Reading a helical binder against a VanZ like protein, one substitution at a time

The target is the VanZ like protein from Bacteria, and the sequence used here may be one domain of it.

Target sequence: MQTLARFGPPLLLMAVIFGLSAQPSLGTGLGTWDTILRKGAHMTEFGLLWWLWWRAFGYRRAAVAVVITLVYAASDELHQRFVDGRHGSPVDWLIDAAGVAVAIALTRRFRARASR

The binder is a 74-residue minibinder, which started out as follows.

Starting design: SEEEITTILIYISQFIIAGLIFQYAQVLDEIEENEGIDEERQEELERRAEELESEIVEQVIINIELYEELDALQ

Predicted starting complex, target first:
Amino acid sequence: MQTLARFGPPLLLMAVIFGLSAQPSLGTGLGTWDTILRKGAHMTEFGLLWWLWWRAFGYRRAAVAVVITLVYAASDELHQRFVDGRHGSPVDWLIDAAGVAVAIALTRRFRARASR
Amino acid sequence: SEEEITTILIYISQFIIAGLIFQYAQVLDEIEENEGIDEERQEELERRAEELESEIVEQVIINIELYEELDALQ
Repeated sequence: MQTLARFGPPLLLMAVIFGLSAQPSLGTGLGTWDTILRKGAHMTEFGLLWWLWWRAFGYRRAAVAVVITLVYAASDELHQRFVDGRHGSPVDWLIDAAGVAVAIALTRRFRARASR
Repeated sequence: SEEEITTILIYISQFIIAGLIFQYAQVLDEIEENEGIDEERQEELERRAEELESEIVEQVIINIELYEELDALQ
């Protein structure tokens, strides 16, 4: 496998996450639904990011993939402080981490993707 | 309201982009696994990968346009 095909997808998603986080806060009448959808999107994005890194490592070093993903999630929360005057929150990072945990749980249920 | 609909579409587009990237990674895996095995399948997989690349770009553009539309409504 070419290095780009292995590492390209997680780097692509990181760029997408960065671009989405650079957008100003959305002011809408959705209220609670806006919070639910935003947090759901974060969980989905970071869960997928963990899986993409795990894949890039040949479905090995799952813990390394967790570390990379959570460090990036922390940097993303810090980045949001500079975009729209938002204050980064440890709660938001914990939600990102929950998304990673869900992804791990799902892959344990569907281990058909594991090589060997 | 139109603002609410546009916001929902923005979140939908974000989930679609994630799904496309997931599929793209899976197709890239299949390309590697099929290398040197079935040339017709290899060409089909490579075409699918190119389609996914285009779909991702298109959906990112749609997402940007939705943000611009929402900004105009506010």

Every structure described here is a computed model, and every verdict on binding was read from those models, not measured in a laboratory.

The first mutant carried three substitutions in the binder's helix 1: E4A, Q14R and Y24W. Glu4 had rested against the target's Gly29 and Leu30, Gln14 had touched the target's Leu20, and Tyr24 had made only slight contact with the target's Pro9. With E4A, Q14R and Y24W together, binding was predicted to improve, and all three were carried forward. Arg14 kept its contact with Leu20 and gained a salt bridge to the target's Glu45. Trp24 reached Gly8, Pro9 and Leu12, while Ala4 kept only Leu30. The new pairing of opposite charges at position 14 probably helped, but this mutant alone cannot divide the credit among the three changes.

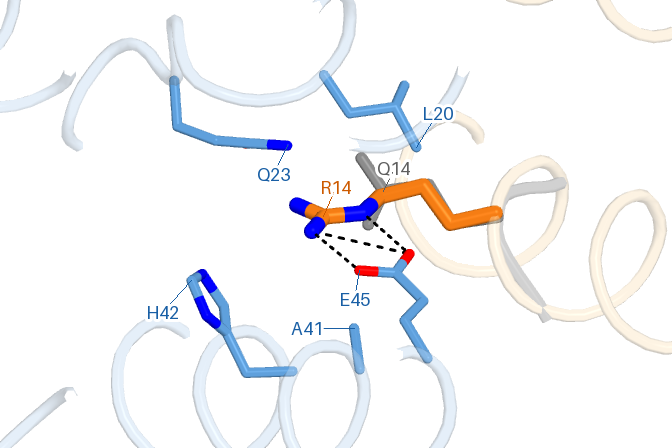
Close-up of Q14R, with the old side chain in gray, the new one in orange and the target's Leu20, Gln23, Ala41, His42 and Glu45 in blue. Dashes in these pictures mark polar contacts in a single prediction; the text counts only contacts that most of the models share.

Next came a single substitution, D29N, further along helix 1. Asp29 had formed a salt bridge with the target's Arg55 and a hydrogen bond to the target's Tyr59. Variant D29N behaved as an improved binder in the predictions, and it became the best design so far. Asn29 gave up the salt bridge but was modelled with hydrogen bonds to both Arg55 and Tyr59. An uncharged amide can evidently serve both partners here, though the contacts do not really explain why it should do better than an acid facing an arginine.

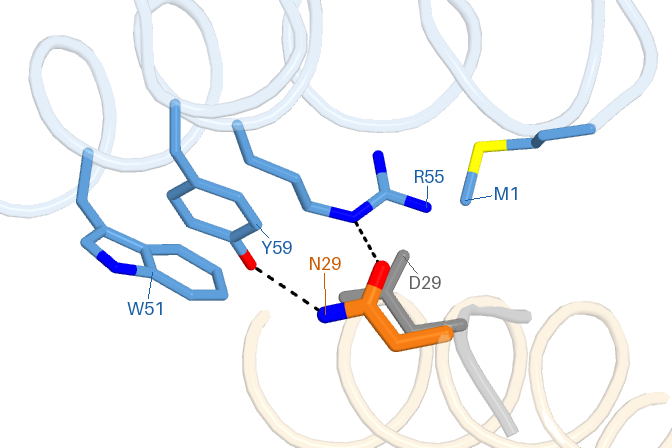
Close-up of D29N, with the target's Met1, Trp51, Arg55 and Tyr59 drawn.

The third mutant combined Y11H and L28R in helix 1 with I56V in helix 2. Tyr11 had hydrogen-bonded to the target's Asp34 and lain against Leu26, Leu37 and Arg38. Leu28 had sat on the target's Ala5 and Pro9, and Ile56 on its Leu12. It seems that Y11H, L28R and I56V, when placed together in the best design so far, are strongly unfavorable to predicted binding, so none was kept. His11 held on to Asp34 but lost Leu26, Val56 had only a marginal contact with Leu12, and Arg28 made only faint contact with Ala5 and Arg55. Trading a greasy leucine for a positive charge close to the target's own arginine is a likely part of the problem, though the three changes were not tested apart.

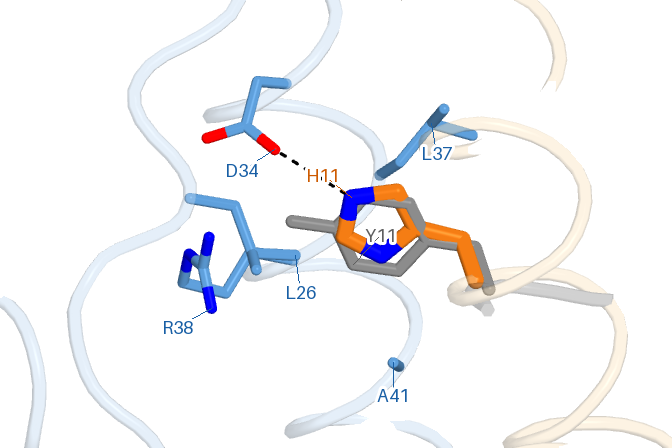
Close-up of Y11H, with the target's Leu26, Asp34, Leu37, Arg38 and Ala41 drawn.

Q26A was tried alone. Gln26, in helix 1, had leaned on the target's Trp51, and alanine cuts that side chain down to a single methyl group. In terms of predicted binding, Q26A is neither a gain nor a loss relative to the best design so far, which stayed as it was. Ala26 had no lasting contact with the target, so the glutamine's touch on Trp51 was probably worth little.

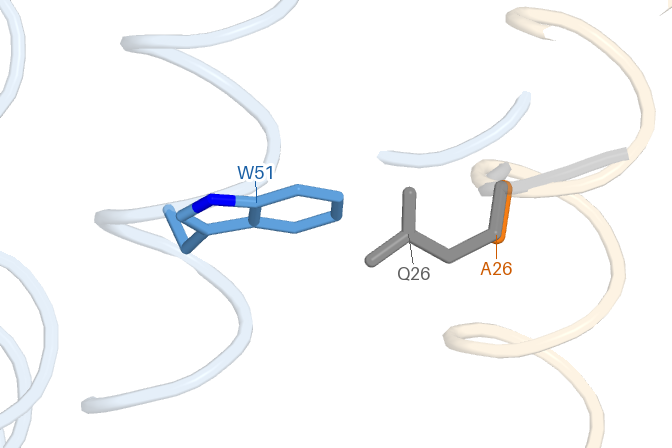
Close-up of Q26A, with the target's Trp51 drawn.

The next mutant joined I17L and A25D in helix 1 with N63L in helix 2. Ile17 had touched the target's Val16, and Asn63 had only grazed its Leu20. Ala25 had met Pro9, Trp51 and Arg55, with its backbone hydrogen-bonded to Arg55. Introduce I17L, A25D and N63L and what you get is a large predicted decline in binding; the best design so far was left unchanged. This came despite some apparent gains: Asp25 formed a salt bridge with Arg55, and Leu63 settled against Leu20. But the backbone hydrogen bond at position 25 was gone, as was Asn29's hydrogen bond to Tyr59. Placing a charged group beside the nonpolar Pro9 and Leu52 may have cost more than the salt bridge returned, although the other two changes could also have contributed.

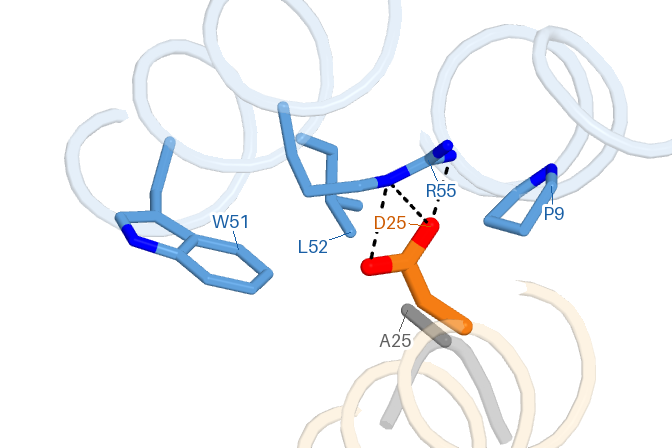
Close-up of A25D, with the target's Pro9, Trp51, Leu52 and Arg55 drawn.

Attention then moved to Phe15, in the middle of helix 1, where its ring lay against the target's Gly40, Ala41 and Thr44. The mutant combined F15Y with A18G, also in helix 1, and Q74E at the binder's last residue. Ala18 had been only lightly in contact with Thr44 and Leu48, and Gln74 likewise with Ser25 and Thr28. With F15Y, A18G and Q74E, binding was predicted to weaken greatly, and the substitutions were dropped. Tyr15 kept all of the phenylalanine's contacts and even gained hydrogen bonds to the backbone of Leu37 and Ala41, while Glu74 lost its steady contact. The added hydroxyl may sit poorly in a spot that suited a plain ring, but the contacts do not show it, and glycine's tendency to loosen helices is another candidate.

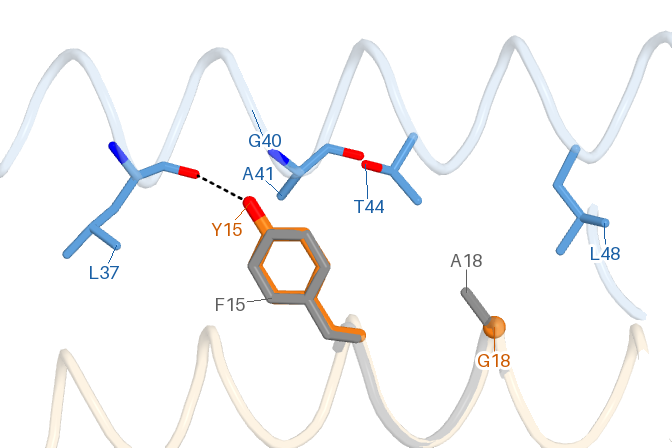
Close-up of F15Y and A18G, with the target's Leu37, Gly40, Ala41, Thr44 and Leu48 drawn.

A18G returned in the following mutant, this time with A4L and E32K, all in helix 1. Ala4 had rested on the target's Leu30, Ala18 had its light contact with Thr44 and Leu48, and Glu32 lay near the target's Arg6. Variant A4L/A18G/E32K behaved as a compromised binder in the predictions, and the best design so far stood. Leu4 still met Leu30, with no new partner to show for its extra bulk, and Lys32 had no steady contact. Replacing a negative charge with a positive one near Arg6 is a plausible cause, but it cannot be separated from the other two changes.

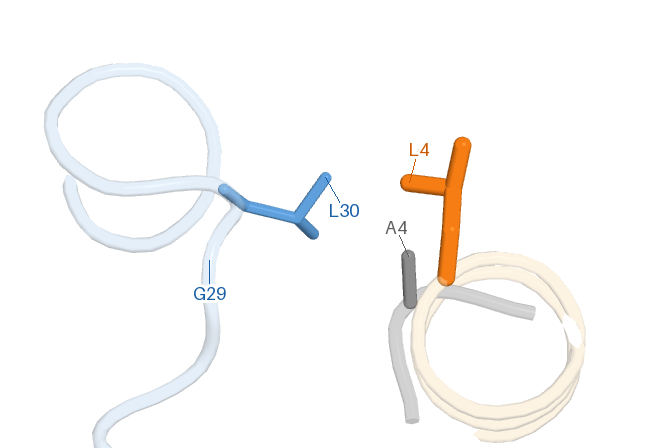
Close-up of A4L, with the target's Gly29 and Leu30 drawn.

I56Y was a lone substitution in helix 2, where Ile56 sat against the target's Leu12. It seems that I56Y, when placed in the best design so far, is unfavorable to predicted binding, so isoleucine stayed. Tyr56 touched the same Leu12. Since the contact survived, the likelier trouble is the tyrosine's greater size or its polar hydroxyl beside a nonpolar partner.

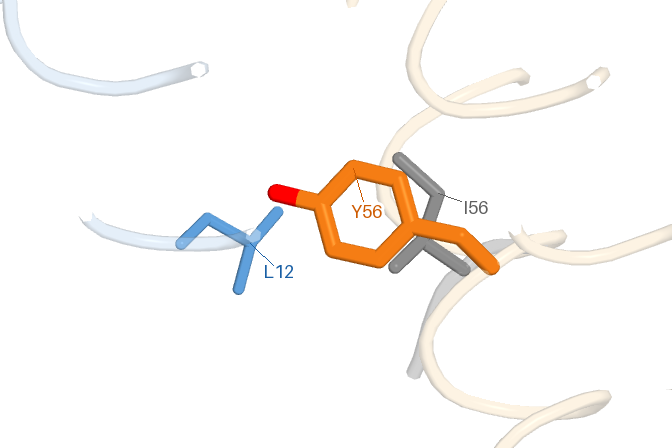
Close-up of I56Y, with the target's Leu12 drawn.

Another combination paired F15N and I17V in helix 1 with L70Q in helix 2. Phe15 still covered Gly40, Ala41 and Thr44, Ile17 still touched Val16, and Leu70 made light contact with the target's Leu26 and Thr28. In terms of predicted binding, F15N, I17V and L70Q together are a long step backward from the best design so far, and none was adopted. Asn15 lost Gly40, Val17 kept Val16, and Gln70 rested on Leu26. Elsewhere, Tyr11 lost its hydrogen bond to Asp34. A small polar side chain in place of an aromatic ring is a reasonable suspect, with the usual caution about three changes at once.

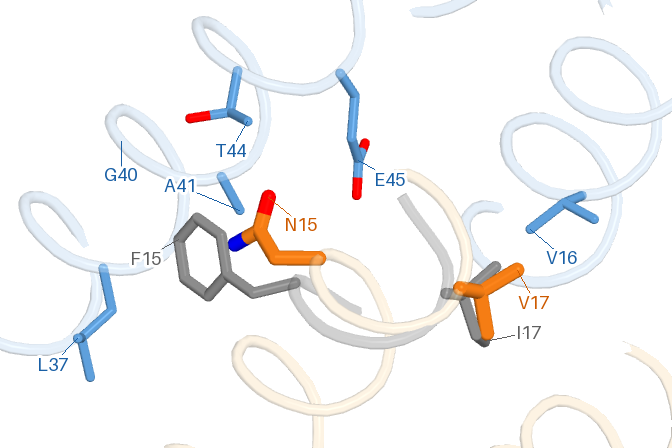
Close-up of F15N and I17V, with the target's Val16, Leu37, Gly40, Ala41, Thr44 and Glu45 drawn.

F15W tested the same position by itself, swapping one aromatic residue for a larger one over Gly40, Ala41 and Thr44. Introduce F15W and what you get is a predicted decline in binding, so phenylalanine remained. Trp15 touched the same three target residues, so the listed contacts do not account for the loss. The wider ring system may simply be too large for the space.

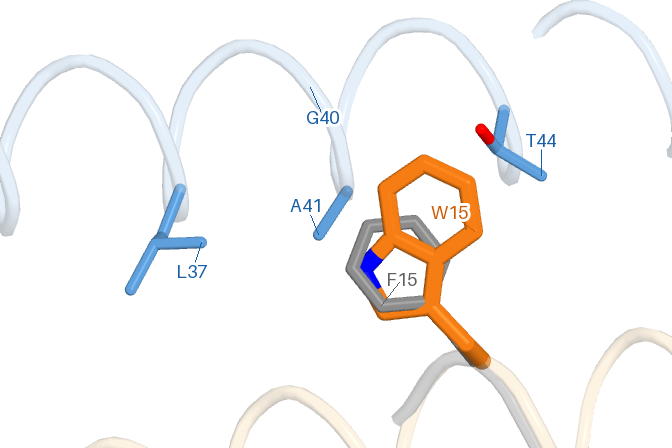
Close-up of F15W, with the target's Leu37, Gly40, Ala41 and Thr44 drawn.

Two lysines came next: Q26K in helix 1, where Gln26 leaned on Trp51, and Y67K in helix 2, where Tyr67 lay across the target's Leu20, Gln23 and Leu26. With Q26K and Y67K, predicted binding held steady, and the best design so far was not replaced. Lys26 still met Trp51, and Lys67 kept Gln23 and Leu26 while losing Leu20. Lysine's long, flexible chain can probably preserve enough nonpolar contact at both sites, though offsetting effects cannot be ruled out.

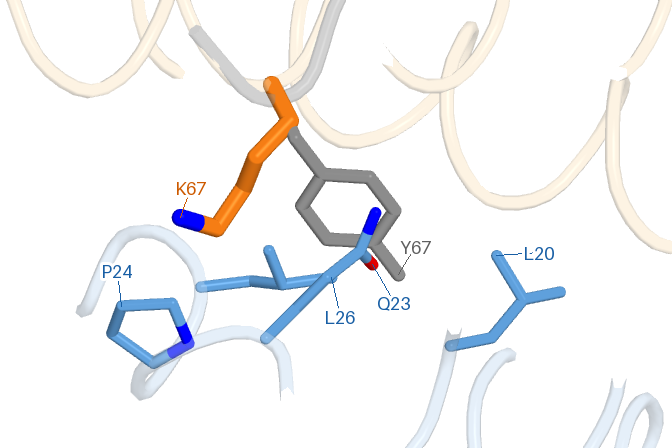
Close-up of Y67K, with the target's Leu20, Gln23, Pro24 and Leu26 drawn.

Two histidines followed in helix 1: F15H, replacing the ring over Gly40, Ala41 and Thr44, and L28H, replacing the leucine on Ala5 and Pro9. Variant F15H/L28H behaved as a badly compromised binder in the predictions, and both changes were discarded. His15 gained a hydrogen bond to Thr44 but lost Gly40, and His28 lost Pro9. Both substitutions put a more polar side chain where a nonpolar one had been, which may outweigh the single new hydrogen bond.

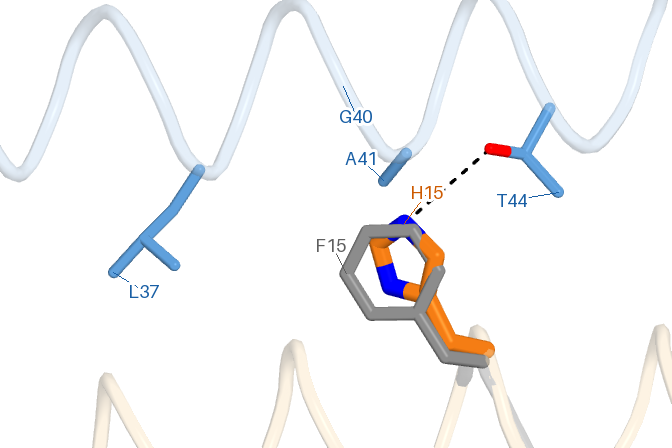
Close-up of F15H, with the target's Leu37, Gly40, Ala41 and Thr44 drawn.

R14Q took one of the first mutant's changes back on its own, removing the arginine that touched Leu20 and formed a salt bridge with the target's Glu45. It seems that R14Q, when placed in the best design so far, is unfavorable to predicted binding, and Arg14 was retained. Gln14 kept Leu20 but had no salt bridge. With nothing else altered, the lost charge pairing is the most natural explanation.

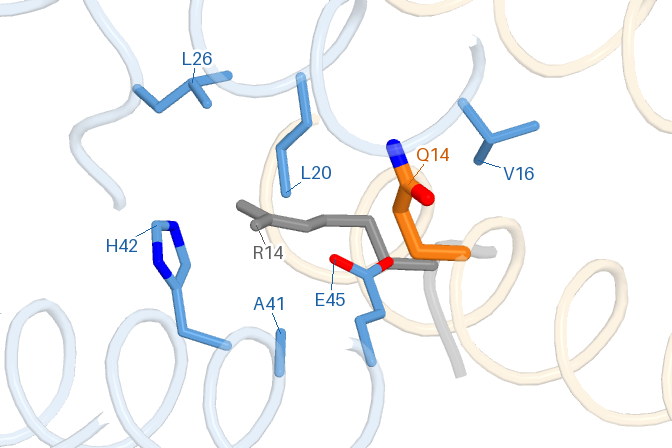
Close-up of R14Q, with the target's Val16, Leu20, Leu26, Ala41, His42 and Glu45 drawn.

F15I, also alone, asked whether a nonpolar side chain without a ring could cover Gly40, Ala41 and Thr44. In terms of predicted binding, F15I is a step backward from the best design so far, which again kept its phenylalanine. Ile15 touched only Ala41. Its smaller, non-aromatic side chain probably leaves part of this surface uncovered.

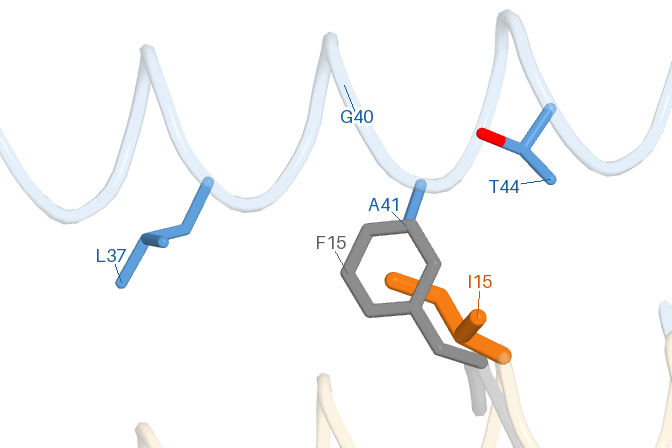
Close-up of F15I, with the target's Leu37, Gly40, Ala41 and Thr44 drawn.

The next mutant held R14T and I17N in helix 1 and V60D in helix 2. Arg14 had its salt bridge to Glu45 and its contact with Leu20, Ile17 touched Val16, and Val60 had no steady contact with the target. Introduce R14T, I17N and V60D and what you get is a steep predicted decline in binding, so all three were rejected. The model did not place this variant reliably, so its new contacts cannot be read. Losing the positive charge at position 14 fits the result, but so does putting polar groups at 17 and 60.

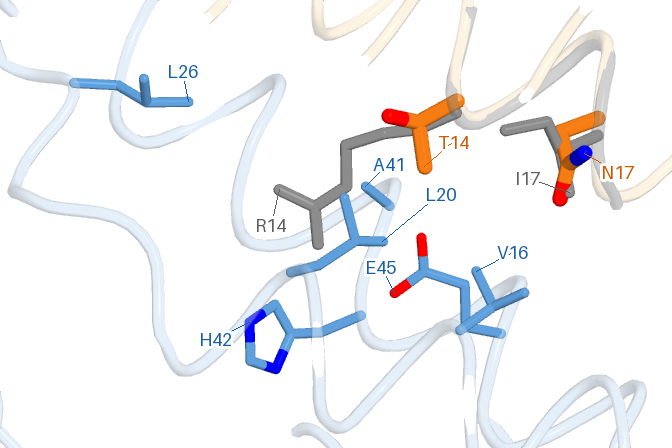
Close-up of R14T and I17N, with the variant laid onto the earlier design's pose and the target's Val16, Leu20, Leu26, Ala41, His42 and Glu45 drawn.

R14Q and F15I then appeared together, joined by L28I, all in helix 1. At stake were the salt bridge to Glu45, the ring over Gly40, Ala41 and Thr44, and the leucine on Ala5 and Pro9. With R14Q, F15I and L28I, binding was predicted to weaken severely, and the best design so far carried on unchanged. Again the model offered no dependable placement to interpret. The first two changes had each been predicted to hurt alone, so a larger combined loss is unsurprising; the share due to L28I is unknown.

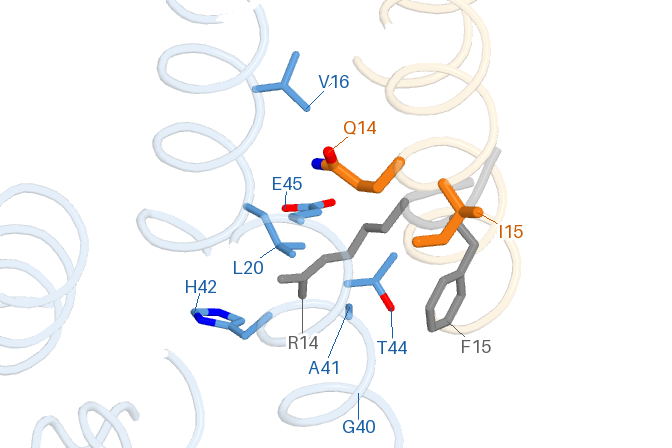
Close-up of R14Q and F15I, with the target's Val16, Leu20, Gly40, Ala41, His42, Thr44 and Glu45 drawn.

The following mutant paired W24R in helix 1 with V60I in helix 2. Trp24 had been lying on the target's Gly8, Pro9 and Leu12, while Val60 had no steady contact. Variant W24R/V60I behaved as an improved binder in the predictions and became the new best. Arg24 scarcely met Pro9, and Ile60 made only a faint contact with Val16. Ile21 gained Leu48, but Ala25 and Leu28 both lost Pro9, and Ile56 lost Leu12. The contacts do not explain this gain, and the two substitutions were never separated.

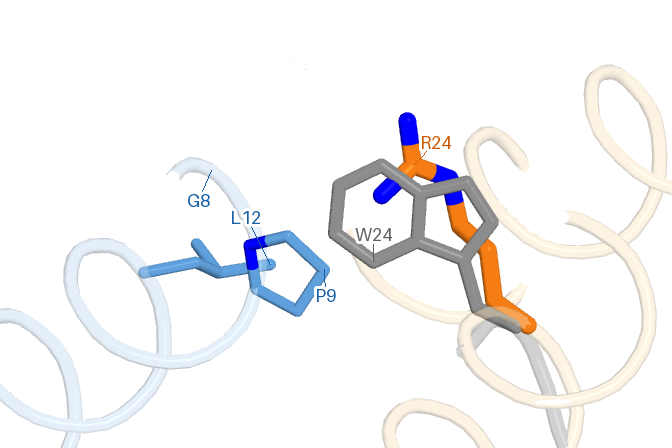
Close-up of W24R, with the target's Gly8, Pro9 and Leu12 drawn.

That mutant was the overall best. It differs from the start by E4A, Q14R, Y24R, D29N and V60I, and its predicted binding is far better.

Final design: SEEAITTILIYISRFIIAGLIFQRAQVLNEIEENEGIDEERQEELERRAEELESEIVEQIIINIELYEELDALQ

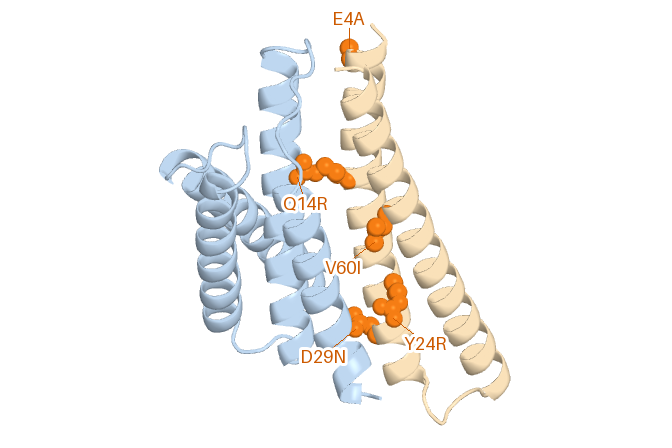
The whole final complex, with the target in pale blue, the binder in pale orange and the side chains that differ from the start as orange spheres.

What, then, does this target want from a binder? The predictions favor a helix 1 that carries most of the interface, with phenylalanine at position 15 over the target's Gly40, Ala41 and Thr44. Tryptophan and isoleucine were each predicted to be worse there on their own, and tyrosine, asparagine and histidine all appeared in combinations that fared far worse. Position 14 favors arginine, which can pair with the target's Glu45; going back to glutamine alone was predicted to cost binding. Position 29 favors asparagine over aspartate, facing Arg55 and Tyr59.

Around these, the predictions lean toward nonpolar residues: isoleucine at 56, where tyrosine alone was worse, and, less certainly, leucine at 28 and isoleucine at 17, whose replacements were tested only in combinations. The same doubt applies to keeping tyrosine at 11 near Asp34, a small alanine at 25 and an acid at 32 near Arg6. Position 26 looks tolerant, since alanine changed nothing, and lysine at 26 and 67 together was also neutral. Position 24 remains open: tryptophan and then arginine each arrived in an improved mutant, but always with company.

The main things to avoid, on these predictions, are replacing Phe15, giving up the positive charge at 14 and counting on a new polar contact to rescue a poor fit. Several mutants gained a hydrogen bond or a salt bridge and were still predicted to bind much less well.